# Editing a helical minibinder against a Glycomyces protein

The starting design is a 77-residue minibinder that meets its target with three helices. The first two lie against a helical stretch of the target, while the first and third flank a tryptophan in its acidic C-terminal tail. The target is a methylated-DNA-[protein]-cysteine S-methyltransferase DNA binding domain-containing protein from Glycomyces, and the sequence used may be a single domain of it. Every structure and binding outcome here comes from computation, not from experiment.

Target sequence: MTTEREWELVRRVVEALPEGTWTSYGDLAELIGTGPRQVGAYMRDGSVEQAYRVLTAGGTVSEGFRWADGRTGKDVPDLLREDGVTVSSKGRADRSQRMSVYDLKLLAAELDDPDGTEPDDTDDWTYTEIS

Starting binder sequence: MYELVGRLLRHLKRRPETYAEILIDWFLAQAREYPEEKERYRREFRGYLEQAYRKGSITEEQMRRFIEEFDRRLAKV

Predicted starting complex, target first:
């Protein structure tokens, strides 16, 4: 059973999504170990700011999405574009701007470590395969 | 280099256990999707952690522990 702490993590992460990003119900579900349907219900019943940034795996507005006043999400693609998300003429948000579950885990860790939101650029990483 | 991996490594010194676990999870996911590349992911993960140790981001004991945990979980992929 999903705990209050886990739903608070979902809320914090969605409300902290950077400009130009979106995530999916599936990625949030994986973040806290639940199903996408349960996340969809939480988004609908919770007062989560930026809930319109949570899309289907294909990057489209869920048919079940509703604003608090009951309107459908037909205006969401334009709002996403205002936030810097590229959305095709068919309403598909750009896959390269999706926050995967791993991006969400990093974001969550950054939210719990305020000093960690600004990476230390003095660490110059050069990575090569080591045999 | 993977963009997410680079971000995780740059944070590693602050909270090694937290960020190493995310890094392990990501590499295991790659190995599950591309099992034929399993040995490549093992080498890459070790290489990143050895570099982290050389840079002073983690201790030798942390490096050994993270590599041992990764190898243990990778064997089950």
């Amino acid at each position: 059973m999903t705990t209050e702490r886990e739903w608070e993590l979902v809320r914090r992460v969605v409300e902290a999504l950077p400009e130009g990003t979106w995530t999916s119900y599936g990625d949030l579900a994986e973040l806290i170990g639940t199903g996408p349907r349960q996340v969809g219900a939480y988004m609908r019943d919770g007062s989560v700011e930026q809930a319109y940034r949570v899309l289907t795996a294909g990057g489209t507005v869920s048919e079940g999405f509703r604003w608090a006043d009951g309107r459908t999400g037909k205006d969401v693609p334009d709002l996403l574009r205002e936030d810097g998300v590229t959305v095709s003429s068919k309403g598909r948000a750009d896959r390269s701007q999706r926050m995967s579950v791993y991006d969400l885990k990093l974001l969550a860790a950054e939210l719990d470590d305020p000093d960690g939101t600004e990476p230390d650029d003095t660490d110059d990483w050069t990575y090569t395969e080591i045999s | 280099m993977y963009e997410l991996v680079g971000r995780l490594l740059r944070h590693l010194k602050r909270r090694p256990e937290t960020y190493a676990e995310i890094l392990i999870d990501w590499f295991l996911a790659q190995a599950r999707e591309y099992p034929e590349e399993k040995e490549r992911y093992r080498r890459e993960f070790r290489g990143y952690l050895e570099q982290a140790y050389r840079k002073g981001s983690i201790t030798e004991e942390q490096m050994r522990r993270f590599i041992e945990e990764f190898d243990r979980r990778l064997a089950k992929v």

Along the target helix, binder Leu4, Glu-facing Arg7 and Leu8 form one side of the interface: Leu4 rests on target Tyr102, and the other two on target Leu106. Binder Arg7 and His11 make polar bonds to target Glu110. From the binder's second helix, Asp25, Trp26 and Ala29 gather around target Tyr102, and Asp25 pairs with target Lys105. In the tail, target Trp125 sits among binder Leu9, Arg10, Gln51, Ala52 and Lys55.

Each mutant is made from, and compared with, the best design so far, called the reference. All edits are to the binder.

## Ala29 to Leu and Gly47 to Phe

Q: What happens when Ala29 becomes Leu and Gly47 becomes Phe?

A: Predicted binding is reduced, and neither edit is kept. Ala29, in the second helix, rests against target Tyr102, whereas Gly47, in the third, has no consistent partner on the target. The mutant cannot be placed reliably, so its contacts are unknown. Leucine may crowd the tyrosine, but either edit could be responsible.

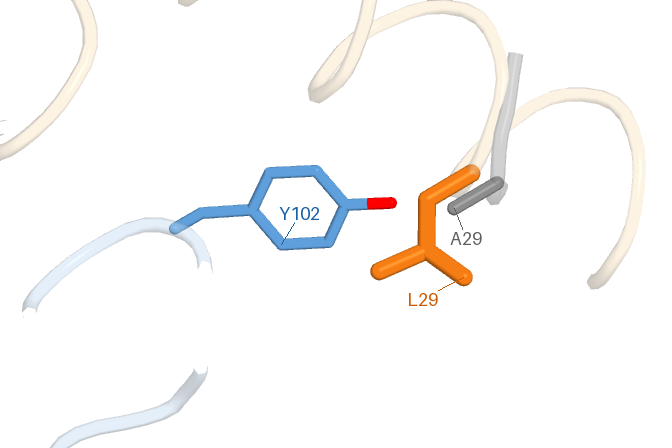
Ala29 to Leu beside target Tyr102, with the old side chain in gray, the new one in orange and target residues in blue. These views use one predicted model apiece and draw its polar contacts as dashes; the description keeps to bonds found in a majority of the models.

## Arg14 to Glu and Asp25 to Trp

Q: How does the pair Arg14 to Glu and Asp25 to Trp fare?

A: Predicted affinity falls sharply, so the reference stands. Arg14 lies against target Asp115, and Asp25 touches target Tyr102 while forming a salt bridge with Lys105. No dependable arrangement emerges for the mutant. Putting an acid near the acidic tail and removing the lysine's partner are both plausible costs, though they cannot be separated here.

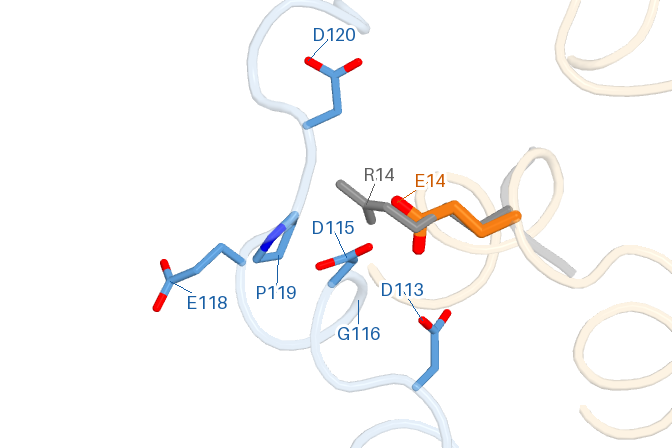
Arg14 to Glu, overlaid on the reference pose, near target Asp113, Asp115 and Glu118.

## Leu9 to Arg

Q: What does Leu9 to Arg do?

A: The predicted effect is negative, and the edit is dropped. Leu9, in the first helix, offers a nonpolar surface to target Trp125. With arginine, the binder's position becomes uncertain. A charged group probably suits this spot beside the indole ring poorly, despite the acids nearby.

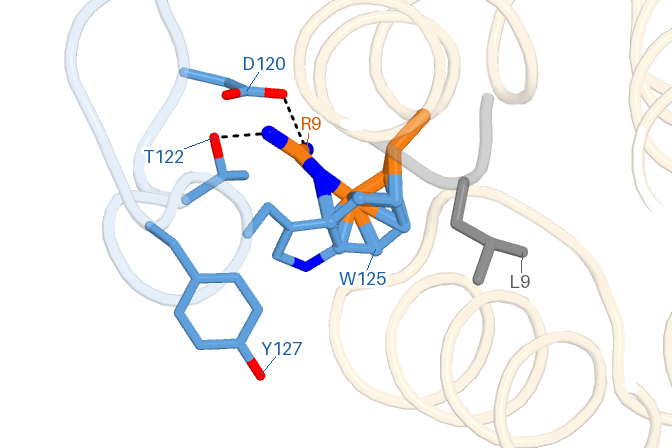
Leu9 to Arg near target Asp120, Thr122, Trp125 and Tyr127.

## Leu9 to Met

Q: And what of Leu9 to Met?

A: Predicted binding is essentially unchanged, and leucine stays. Methionine leans on target Trp125 as leucine does, although binder Arg10 loses its contact with that ring. Together, the two mutants at position 9 suggest that hydrophobic character matters more than exact shape.

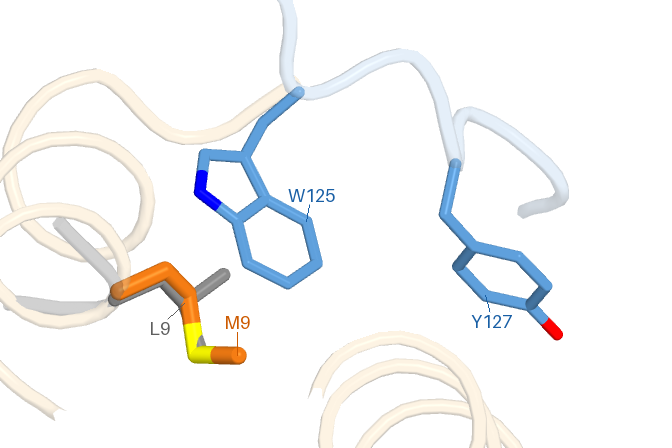
Leu9 to Met beside target Trp125 and Tyr127.

## Ala52 to Tyr

Q: What follows from Ala52 to Tyr?

A: Predicted affinity falls, leaving the reference as it is. Ala52, in the third helix, sits directly against target Trp125. The mutant has no trustworthy bound model, but a large, rigid ring may take up room that the tryptophan needs.

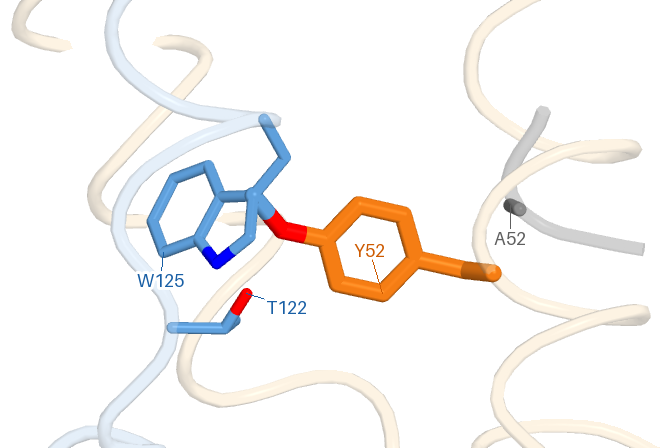
Ala52 to Tyr beside target Thr122 and Trp125.

## Ile22 to Met

Q: How does the design respond to Ile22 to Met?

A: Predicted binding is reduced, and isoleucine is retained. Ile22 presses against target Lys105 from the second helix, and where methionine would sit is unresolved. Both residues are hydrophobic, so the compact, branched shape of isoleucine may be what suits this spot.

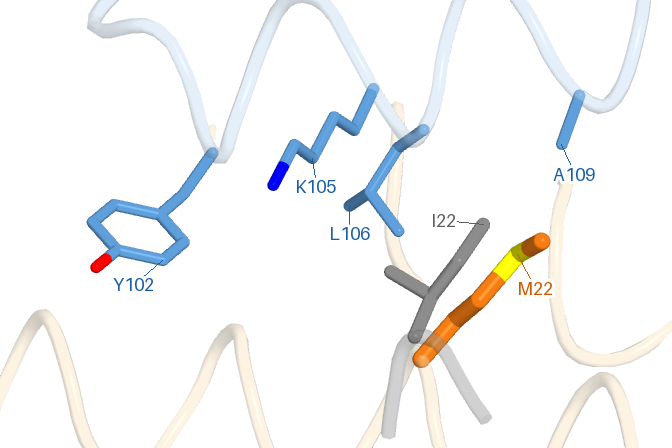
Ile22 to Met among target Tyr102, Lys105, Leu106 and Ala109.

## Ala52 to Leu

Q: What is the effect of Ala52 to Leu?

A: The predicted effect is about neutral, and the edit is not carried forward. Leucine keeps the contact with target Trp125, but the binder shifts. Its Met1 reaches target Met99 and Asp103, and its Arg7 trades packing against Leu106 for Glu110. Binder Leu4 leaves target Tyr102, and binder Arg15 loses its hydrogen bond to target Ala109. Position 52 seems to accommodate moderate bulk, though not tyrosine.

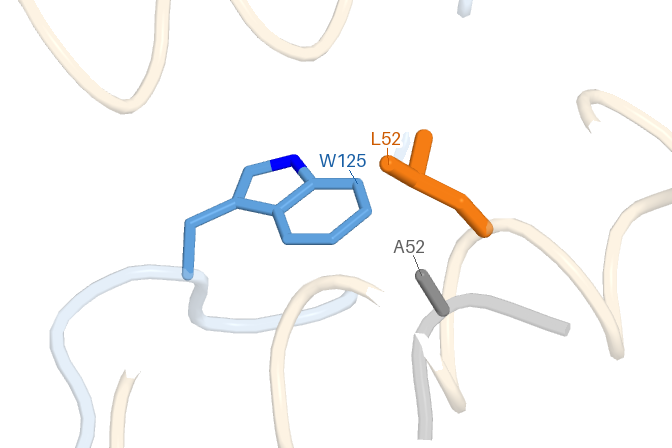
Ala52 to Leu beside target Trp125.

## Ser57 to Lys

Q: What comes of Ser57 to Lys?

A: Predicted affinity falls, and serine remains. This loop residue only grazes target Trp125, and the mutant yields no reliable placement. Lysine might seem a natural match for the acidic tail, and the contacts do not explain the loss.

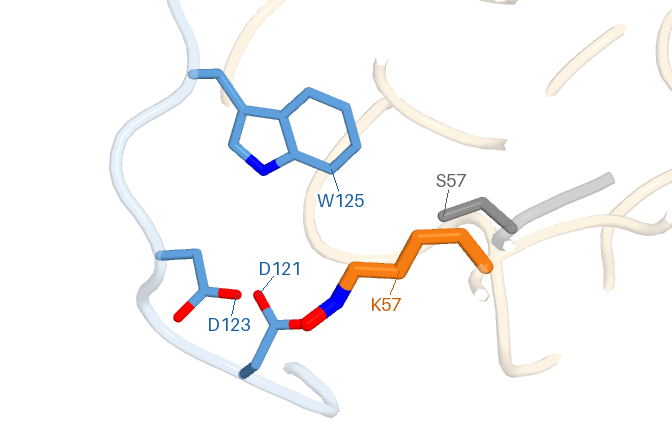
Ser57 to Lys near target Asp121, Asp123 and Trp125.

## His11 to Ser and Asp25 to Tyr

Q: What happens with His11 to Ser and Asp25 to Tyr together?

A: The predicted effect is strongly negative, and both edits are discarded. His11 hydrogen-bonds to target Glu110 and touches Pro119, while Asp25 pairs with target Lys105. The mutant's contacts cannot be read with confidence. Serine may be too short to reach, and tyrosine cannot form the salt bridge. Both mutants with an aromatic residue at 25 fare very poorly, but each carries a second edit.

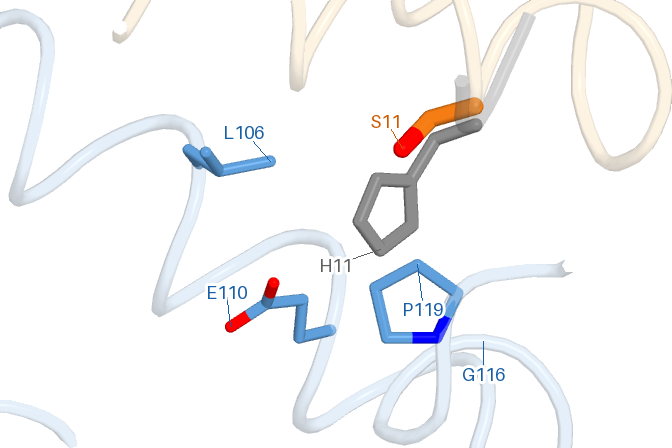
His11 to Ser, overlaid on the reference pose, near target Leu106, Glu110, Gly116 and Pro119.

## Arg15 to Trp

Q: How does Arg15 to Trp compare?

A: Predicted binding is reduced, so the starting design is still the reference. From the loop after the first helix, Arg15 hydrogen-bonds to the backbone of target Ala109. The mutant has no well-defined bound position. That bond also disappears with Ala52 to Leu at no net cost, so tryptophan's bulk or lack of charge may matter more.

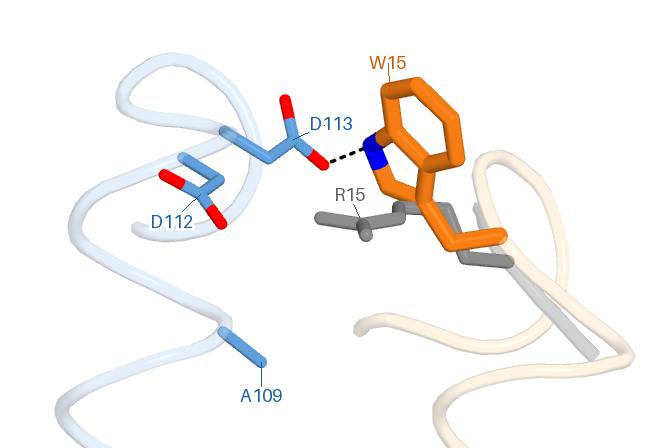
Arg15 to Trp near target Ala109, Asp112 and Asp113.

## Arg10 to Asn

Q: What does Arg10 to Asn do?

A: Predicted affinity rises, and this mutant becomes the reference. Where arginine simply lies against target Trp125, asparagine forms a hydrogen bond with it. The short amide may hold the tryptophan more precisely than a long, flexible chain does. The gain comes despite the loss of the bond between binder Arg15 and target Ala109.

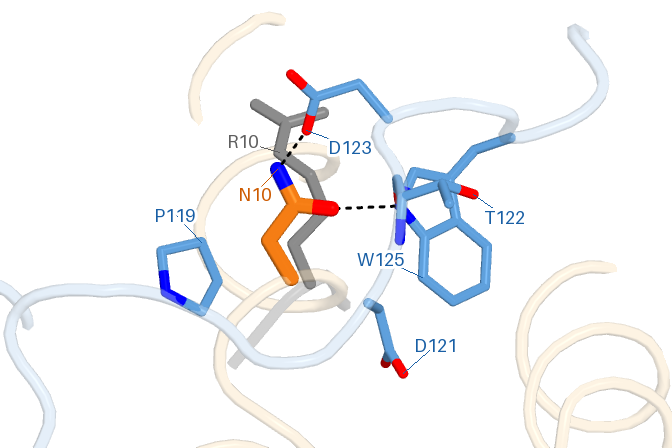
Arg10 to Asn near target Asp121, Thr122, Asp123 and Trp125.

## Tyr19 to His and Asp25 to Glu

Q: What follows from Tyr19 to His with Asp25 to Glu?

A: Predicted binding is improved, and both edits join the reference. Tyr19 covers target Leu106 and Ala109, whereas histidine only brushes Ala109. Glu25 preserves the contact with target Tyr102 and the salt bridge to Lys105.

Elsewhere, binder Met1 gains target Met99 and Asp103, and binder Leu4 moves from Tyr102 to Leu107. Binder Arg7 leaves target Leu106, and His11 loses its hydrogen bond to target Glu110. A longer acid and a smaller ring may let the helices settle differently, but neither edit can be credited alone.

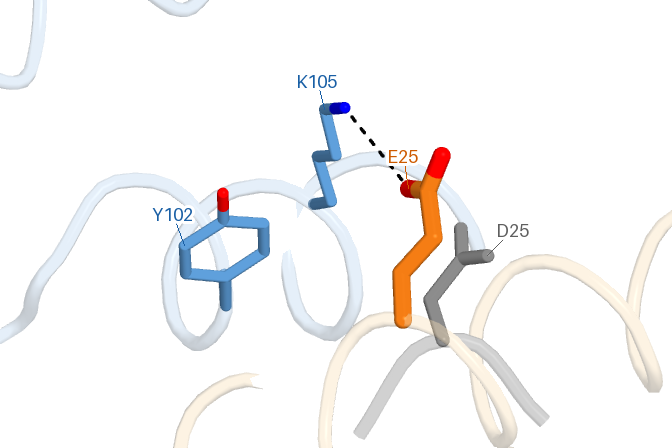
Asp25 to Glu beside target Tyr102 and Lys105.

## His11 to Arg

Q: How does His11 to Arg fare?

A: The predicted effect is positive, and arginine is carried forward. In the reference, His11 now only skims target Asp113 and Thr117. Arginine lies along target Glu110, Asp113 and Gly116 and hydrogen-bonds to the Gly116 backbone. Its reach and positive charge probably suit this acidic stretch. Meanwhile, binder Arg7 loses its packing against Glu110, and binder Gln51 its bond to the backbone of target Asp124.

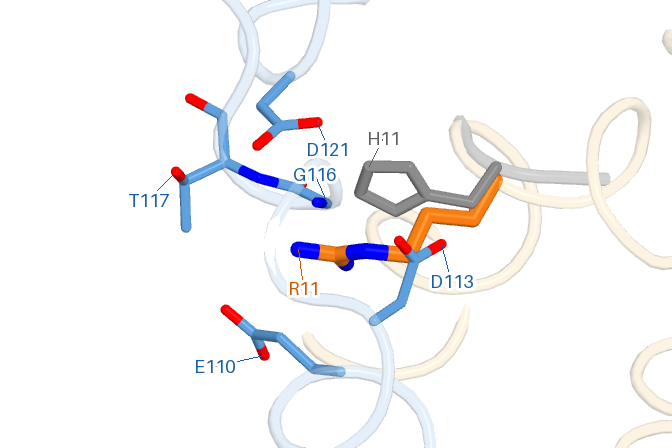
His11 to Arg among target Glu110, Asp113, Gly116 and Thr117.

## Gly6 to Lys and Lys55 to Arg

Q: What comes of combining Gly6 to Lys with Lys55 to Arg?

A: Predicted binding is roughly unchanged, and neither edit is adopted. Gly6 hydrogen-bonds through its backbone to target Trp125. Lysine there touches target Thr122 and Trp125 and bonds to the tryptophan's backbone. At 55, arginine stays against Trp125 but lacks lysine's salt bridge to target Asp123. A gain and a loss may be cancelling.

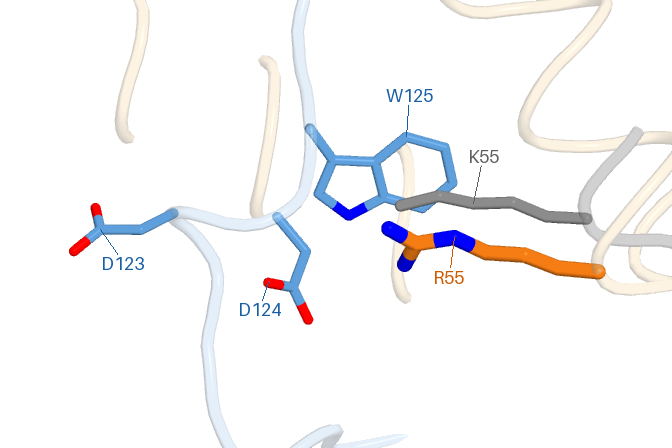
Lys55 to Arg in the double mutant, near target Asp123, Asp124 and Trp125.

## Tyr2 to Thr

Q: What is the effect of Tyr2 to Thr?

A: Predicted affinity falls, and tyrosine stays. Neither residue has a lasting contact with the target, and the mutant even gains salt bridges from binder Arg11 to target Asp113 and from binder Arg14 to target Asp115. The contacts leave this result unexplained.

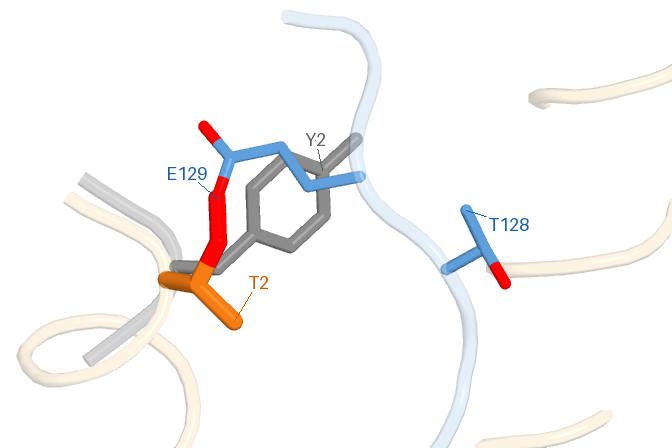
Tyr2 to Thr with target Thr128 and Glu129.

## Lys55 to Arg

Q: What does Lys55 to Arg do on its own?

A: Predicted binding is reduced, and the reference holds. Arginine still touches target Trp125, but exchanges the Asp123 salt bridge for a hydrogen bond to the Asp124 backbone. Binder Arg14 also gains a salt bridge with target Asp115. Lysine probably places its charge better for Asp123, and the result suggests that Gly6 to Lys offsets this loss in the double mutant.

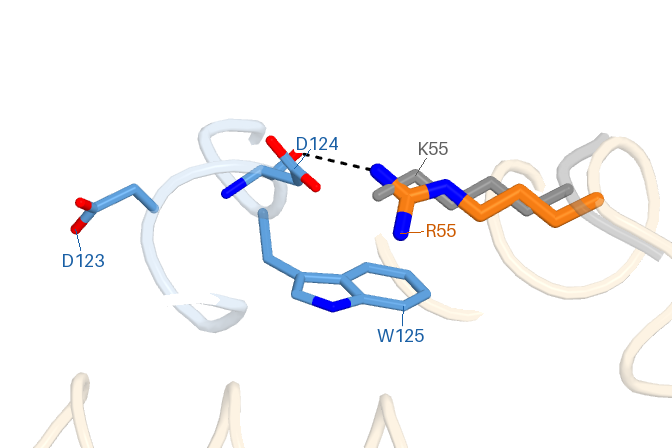
Lys55 to Arg alone, near target Asp123, Asp124 and Trp125.

## The final design and what the target favors

The best design combines Arg10 to Asn, His11 to Arg, Tyr19 to His and Asp25 to Glu. Its predicted binding is greatly improved over the start, and its interface is modelled with confidence.

Final binder sequence: MYELVGRLLNRLKRRPETHAEILIEWFLAQAREYPEEKERYRREFRGYLEQAYRKGSITEEQMRRFIEEFDRRLAKV

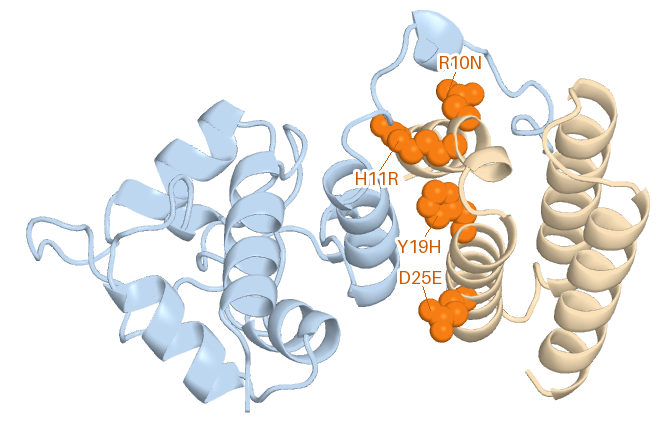
The whole final complex, with the target in pale blue, the binder in pale orange and side chains that differ from the start as orange spheres.

On the target helix, the predictions favor nonpolar cover for Tyr102, Leu106 and Leu107, supplied by binder Leu4, Leu8, Ile22, Trp26 and Ala29, with an acid at 25 to meet target Lys105. Around target Trp125, they favor a hydrophobic residue at binder position 9, a hydrogen-bonding asparagine at 10, alanine or leucine at 52, and lysine at 55 to reach target Asp123. Between these sites, binder arginines at 7, 11 and 14 match the target's acids from Glu110 to Glu118.

The predictions disfavor arginine at binder position 9, tryptophan at 15, methionine at 22, tyrosine at 52 and, for unclear reasons, threonine at 2. Paired edits also caution against an acid at 14, an aromatic residue at 25, and added bulk at 29 and 47. Positive charge is no general remedy on this acidic target: lysine at 57 and arginine at 55 both lower predicted affinity, while arginine at 11, where it reaches several partners, raises it.